Researcher: This site asks a binder to cover greasy helical side chains, leucine, methionine and phenylalanine, while accommodating the lysines, glutamines and aspartate around them. The target is a DUF6694 family lipoprotein from Proteus, possibly a single domain of it, and the binder is a nanobody.

Target: MKKFLTVAVLSLFLIGCGEAKFKASSTDEIKQSMQLMKEELPAEQFAQLQKAVLKAMFEVGSTKGSDQEKQQLFKDKLDGKTAKEIIEMAEKK

Starting nanobody: QVQLQESGGGLVQAGGSLRLSCAASGSISDYGIVGWYRQAPGKQREFVAISWDGVGYYAGSVKGRFTISRDNAKNTVYLQMNSLEPEDTAVYYCNVWEDLRNYWGQGTQVTVSA

Structure prediction before any mutation:
Amino acid sequence: MKKFLTVAVLSLFLIGCGEAKFKASSTDEIKQSMQLMKEELPAEQFAQLQKAVLKAMFEVGSTKGSDQEKQQLFKDKLDGKTAKEIIEMAEKK
Amino acid sequence: QVQLQESGGGLVQAGGSLRLSCAASGSISDYGIVGWYRQAPGKQREFVAISWDGVGYYAGSVKGRFTISRDNAKNTVYLQMNSLEPEDTAVYYCNVWEDLRNYWGQGTQVTVSA
């Protein structure tokens, strides 16, 4: 079965809801989000996304707080955002 | 549940190298966030390196000298430390962040003599 059919199924799911949205509540959801966005993006933009997500992880990890507070901050930064929004967020001052 | 055990610390002369290892005793997702932190005497624990999805991020003071890596088959995280300076003297801690859980090792001492 071709990779095209897998992408087509995912694209049909996403067409109903627009661009893929990042889900930041668990490691499995983060992995799924990155896999979907990797298939949507040119390699250069995907590399920018990877760096942006890792930067967000670093920034959250550098704050004071409990594990739960840090997880909530990470969700606040990324959950529900498109790849473009995440890349642009990382570029802002 | 997940226990982390660091090894590879010791005494080294300035300019030398060490490789730290962090073996996990439980299952860690291959997509988990792994990292190294350090604490010098009288100072707060500080960030050294974090890695996720094949991308690493480093504290400015160690960038270009330290490299974080992981071997998922061995369930182990590494920190290669080159061009060590006396200011790198600290207890080094392995860290894993996965599924709302933050796991820490007990630390390994690195001492860099002038």

Modeller: All structures here are predicted, and every verdict on binding comes from scoring them, with nothing measured. Numbering is sequential along each chain, with no antibody scheme. Substitutions are always in the nanobody, and each round is compared with the working design, the best so far.

Researcher: We begin with Y57K and D99G. In CDR2, Y57 rests on the target's L54 and F58; in CDR3, D99 hydrogen-bonds to the backbone of target T27. What happens?

Modeller: Predicted binding is weaker, and no reliable pose emerges. Lysine may suit that hydrophobic patch poorly, or glycine may loosen the loop.

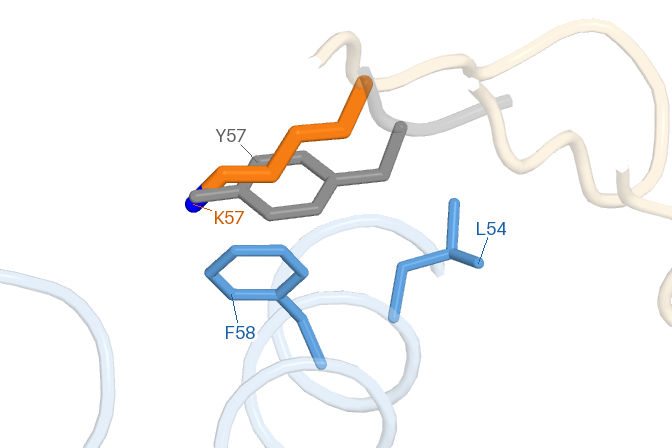
Y57K beside target L54 and F58, with the old side chain gray, the new one orange and target residues blue. Each close-up shows one of several predicted models, with close polar atoms joined by dashes; the discussion ignores those that don't recur across predictions.

Researcher: What about Y31F, I50V, W97F and L100I? Y31 in CDR1 lies against target I30, K31 and M34. I50 meets L54, W97 grazes V60, K70 and Q71, and L100 meets Q71.

Modeller: Predicted binding is essentially unchanged. F31 and V50 keep the old partners, F97 reaches target M57 and F74, and I100 spreads toward I30 and F74. These conservative swaps seem tolerated, but are not kept.

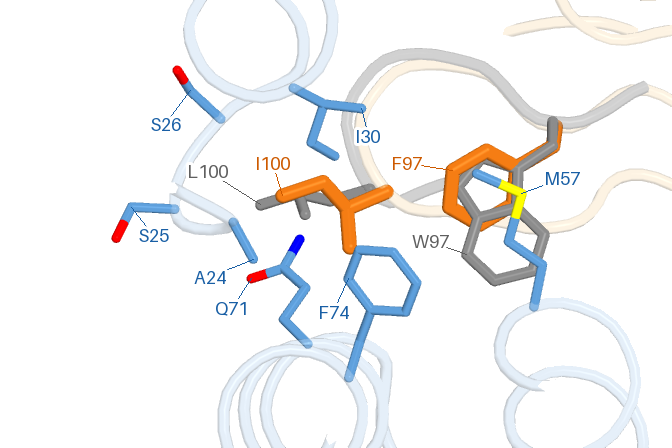
L100I and W97F near target I30, M57, Q71 and F74.

Researcher: Take D30Y, Y31F, Y57W and D99P. Besides the contacts of Y31, Y57 and D99, this involves D30's salt bridge to target K31.

Modeller: The variant ranks lower and cannot be placed confidently. Y31F was tolerated before, so suspicion falls on the removed aspartates or the bulky tryptophan.

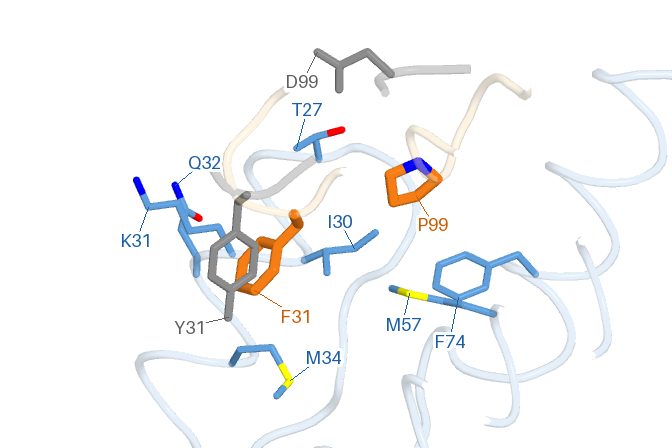
Y31F and D99P with target T27, I30, K31 and M34.

Researcher: And W97D with L100S, in CDR3 near target K70 and Q71?

Modeller: The pair is predicted to destabilize the complex, leaving the pose uncertain. Although W97 makes only slight contact, its bulk may support the loop.

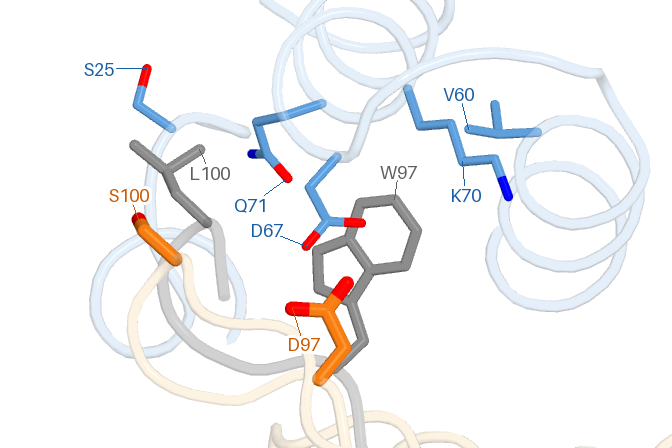
L100S and W97D near target V60, K70 and Q71.

Researcher: Next, D53E and L100W. D53 hydrogen-bonds to target Q50, including through its own backbone, and L100 leans on Q71.

Modeller: It ranks about level, so the working design stays. E53 only brushes Q50, while W100 covers target D67, Q71 and F74. Either gains offset losses or neither matters much.

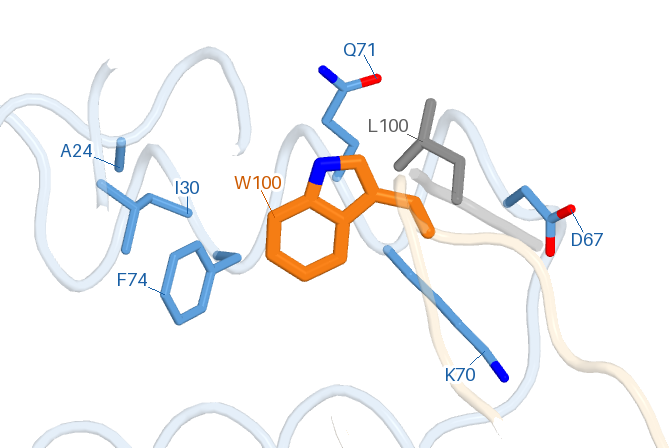
L100W among target D67, Q71 and F74.

Researcher: How do S29Q, Y31V, L100F and N102K fare? S29 skims target T27, Y31 and L100 sit as before, and N102 hydrogen-bonds to D67.

Modeller: Predicted binding hardly moves, and none is retained. Q29 has no stable partner, V31 keeps only target K31, and F100 adds F74. K102 bonds to the backbone of target G61 but approaches the like charge of K70, possibly cancelling the benefit.

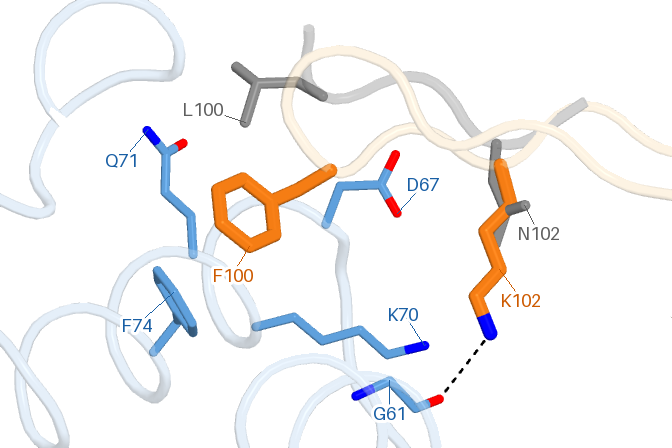
L100F and N102K near target G61, D67, K70 and F74.

Researcher: Consider W52M and D53N in CDR2. W52 spans target M34, V53, L54 and M57, and D53 bonds to Q50.

Modeller: By the score it is a tie, so nothing changes. M52 retains V53 and L54, N53 keeps the backbone bond, and the binder's I50 gains target M57. The large ring appears replaceable.

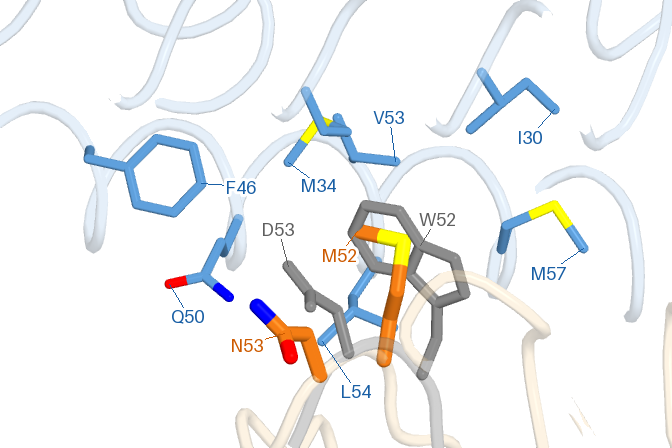
W52M and D53N facing target M34, Q50, V53 and L54.

Researcher: What of V55R and L100N? V55 sits against target Q50 and L54, and L100 against Q71.

Modeller: Predicted binding is reduced, with no dependable pose. Arginine might be repelled by the target's nearby K51, though the asparagine's share is unknown.

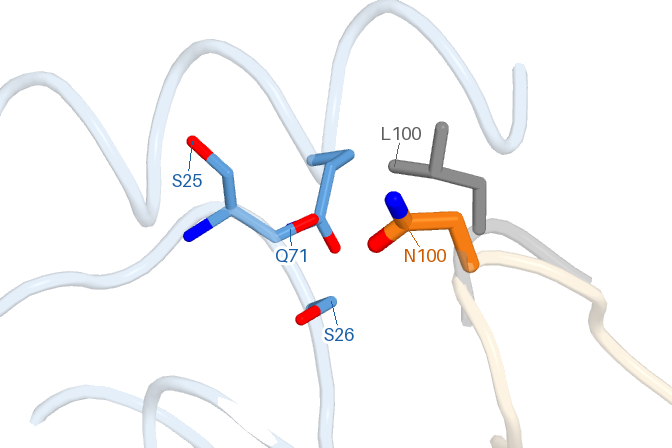
L100N near target S25, S26 and Q71.

Researcher: Now Y31H, I50S, W97R and N102R. The originals face target I30, K31 and M34, then L54, the K70 region and D67, respectively.

Modeller: This set is inferior by the score and has no trustworthy pose. Plausibly it strips hydrophobic cover while bringing positive charge toward target K70.

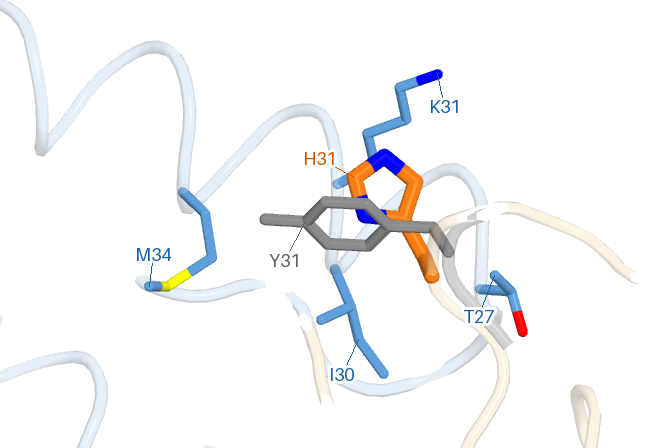
Y31H beside target I30, K31 and M34.

Researcher: And I33N, G56R, Y57R and D99E? I33 in CDR1 touches target M57, G56 grazes L54, Y57 covers L54 and F58, and D99 bonds to T27.

Modeller: Predicted binding is weaker, and the placement is unresolved. Polar groups over the hydrophobic patch and arginines near the target's lysines are both plausible causes.

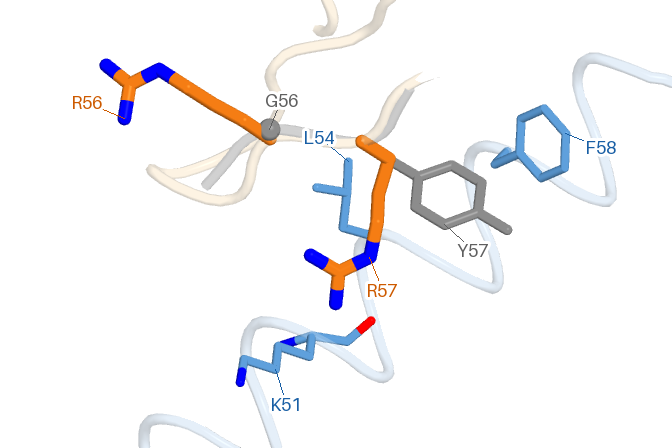
Y57R and G56R near target K51, L54 and F58.

Researcher: Suppose we combine Y31H, where the tyrosine meets target I30, K31 and M34, with L100Q, at the Q71 contact.

Modeller: That ranks lower, without a convincing pose. Histidine is more polar than the phenylalanine and valine tolerated at 31, which may matter, but the glutamine could also contribute.

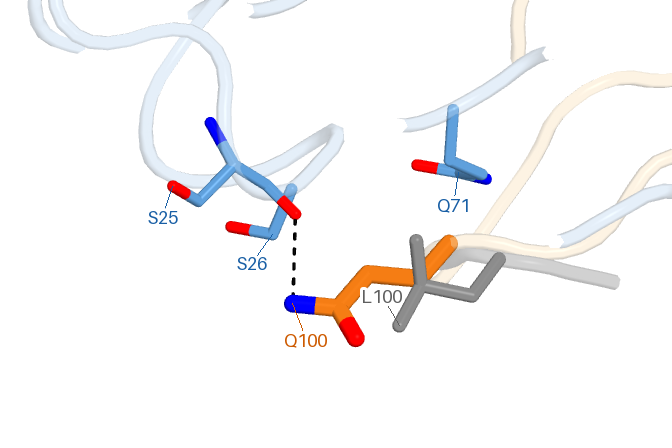
L100Q with target S25, S26 and Q71.

Researcher: What if L100Q comes with Y57L instead? The old residues touch target Q71, and L54 and F58, respectively.

Modeller: Predicted binding is much stronger, and this becomes the working design. Q100 still meets Q71, L57 keeps L54, and the binder's V55 gains target K51. Such modest shifts do not explain so large a gain. They come with glutamine at 100, however, which makes Y31H the likelier liability in the previous round.

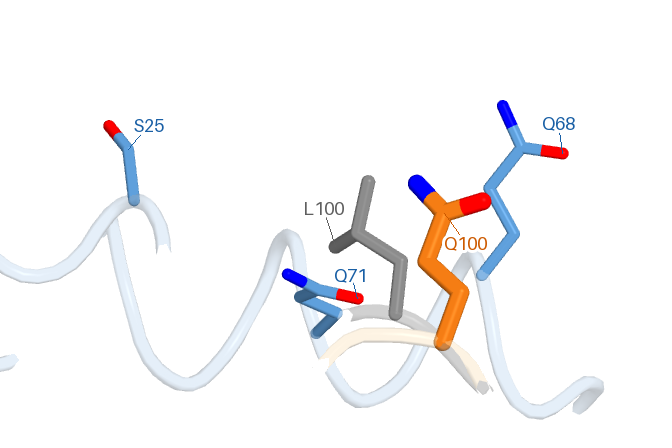
L100Q with target S25, Q68 and Q71.

Researcher: From there, take D30Y, V55S, D99Y and Q100K. D30 pairs with target K31, V55 contacts Q50, K51 and L54, D99 bonds to T27, and Q100 meets Q71.

Modeller: It ranks far lower, and no credible pose remains. Losing both acids while adding lysine probably suits this lysine-rich surface badly, and serine offers L54 less cover.

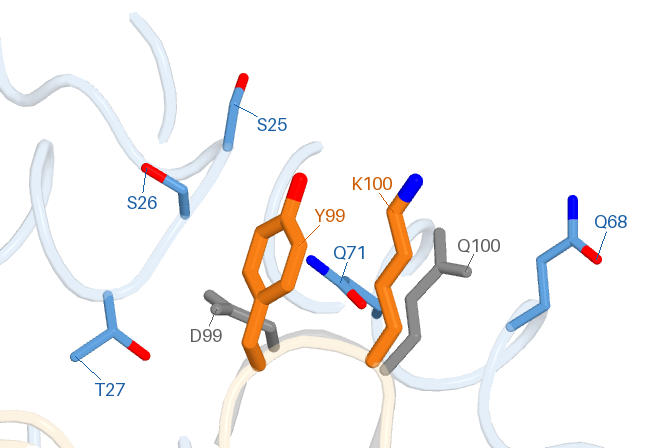
D99Y and Q100K near target S26, T27 and Q71.

Researcher: How about D53H and L57F, where D53 bonds to target Q50 and L57 touches L54?

Modeller: Predicted binding is reduced. H53 rests on target M34 and Q50, keeping only its backbone bond. F57 meets F58 instead of L54, and the binder's Y31 loses target I30. The rings may shift the fit unfavorably.

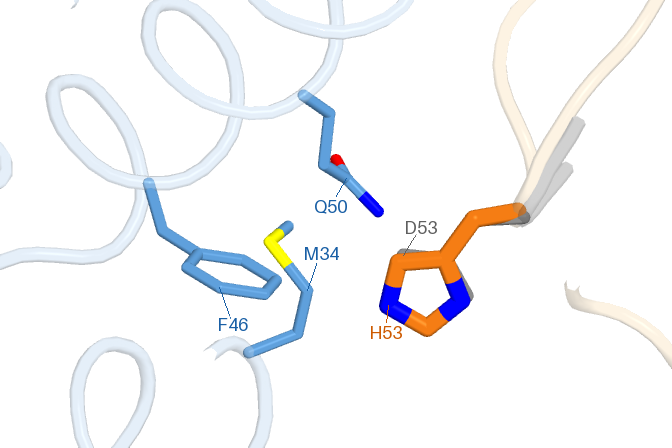
D53H beside target M34, F46 and Q50.

Researcher: Next are I33F and W52R. I33 touches target M57, while W52 covers M34, Q50, V53, L54 and M57.

Modeller: Together they are predicted to stabilize the complex greatly, and both are carried forward. F33 reaches target V53, L54, M57 and F74, whereas R52 only skims the surface. The binder's I50 gains M57, though D53 loses its bonds to Q50. Phenylalanine seems to take over the tryptophan's hydrophobic role, but neither substitution appears alone.

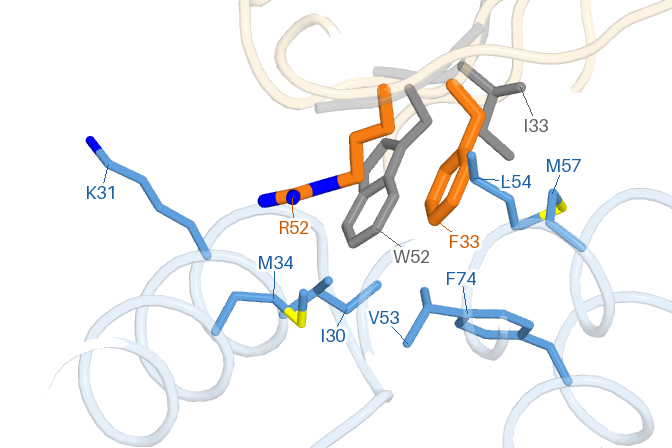
W52R and I33F with target M34, V53, L54, M57 and F74.

Researcher: Then G32V, L57Y, Y58E and Q100G? G32 brushes target T27, L57 now contacts L54, K55 and F58, Y58 has no lasting partner, and Q100 meets Q71.

Modeller: Predicted binding is improved, and all four join the working design. V32 and G100 make only glancing contact, E58 none that persists, and Y57 keeps the leucine's partners. Elsewhere, the binder's F47 gains target G61, A59 gains F58, and D99 gains S26 while losing a backbone bond to T27. The nanobody may settle slightly differently, and the acid may complement the target's lysines from a distance.

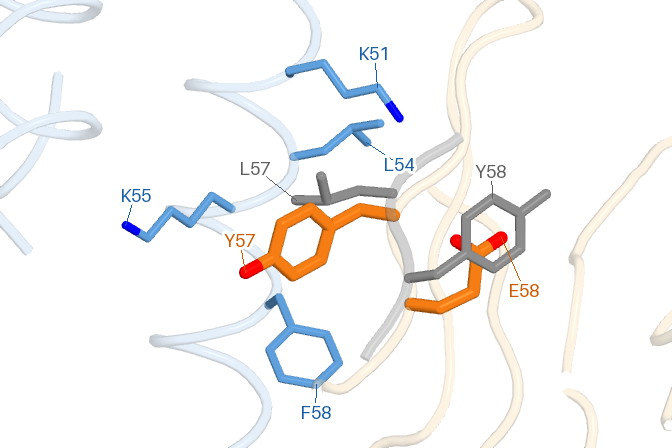
L57Y and Y58E near target K51, L54, K55 and F58.

Researcher: What about I50Y, Y57D, A59F and G100A? I50 contacts target L54, M57 and F58, Y57 covers L54, K55 and F58, A59 touches F58, and G100 skims D67 and Q71.

Modeller: The result is far inferior by the score, with no reliable pose. New rings could crowd target F58, while aspartate would put charge against hydrophobic surface.

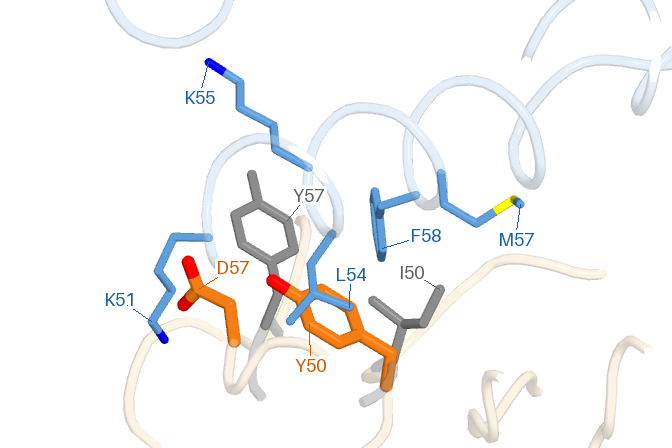
I50Y and Y57D facing target L54, K55, M57 and F58.

Researcher: Which design is best overall, and what does this target want?

Modeller: The best is the working design from round sixteen, carrying G32V, I33F, W52R, Y58E and L100G, with tyrosine restored at 57. It ranks far above the start, with a confidently predicted interface.

Final nanobody: QVQLQESGGGLVQAGGSLRLSCAASGSISDYVFVGWYRQAPGKQREFVAISRDGVGYEAGSVKGRFTISRDNAKNTVYLQMNSLEPEDTAVYYCNVWEDGRNYWGQGTQVTVSA

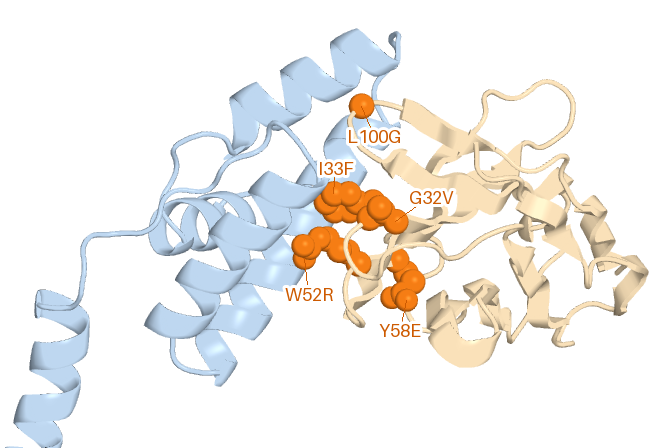
The whole final complex, target pale blue and nanobody pale orange, with side chains that differ from the start as orange spheres.

The predictions favor hydrophobic cover over the target's V53, L54, M57, F58 and F74. The binder supplies it through phenylalanine at 33, alongside arginine at 52, plus framework F47, compact I50, V55 and A59, tyrosine or leucine at 57, and an aromatic at 97. At the rim, they favor tyrosine or another hydrophobic residue at 31 against target K31, D99 bonding to T27, and N102 bonding to D67, although that last bond seems replaceable. Position 100 accepts varied side chains, depending on context.

They disfavor charge at 55, 57 or 97, histidine at 31, added bulk at 50 and 59, and replacing D30 or D99. Each of those warnings comes from combined substitutions, so none is pinned to a single residue.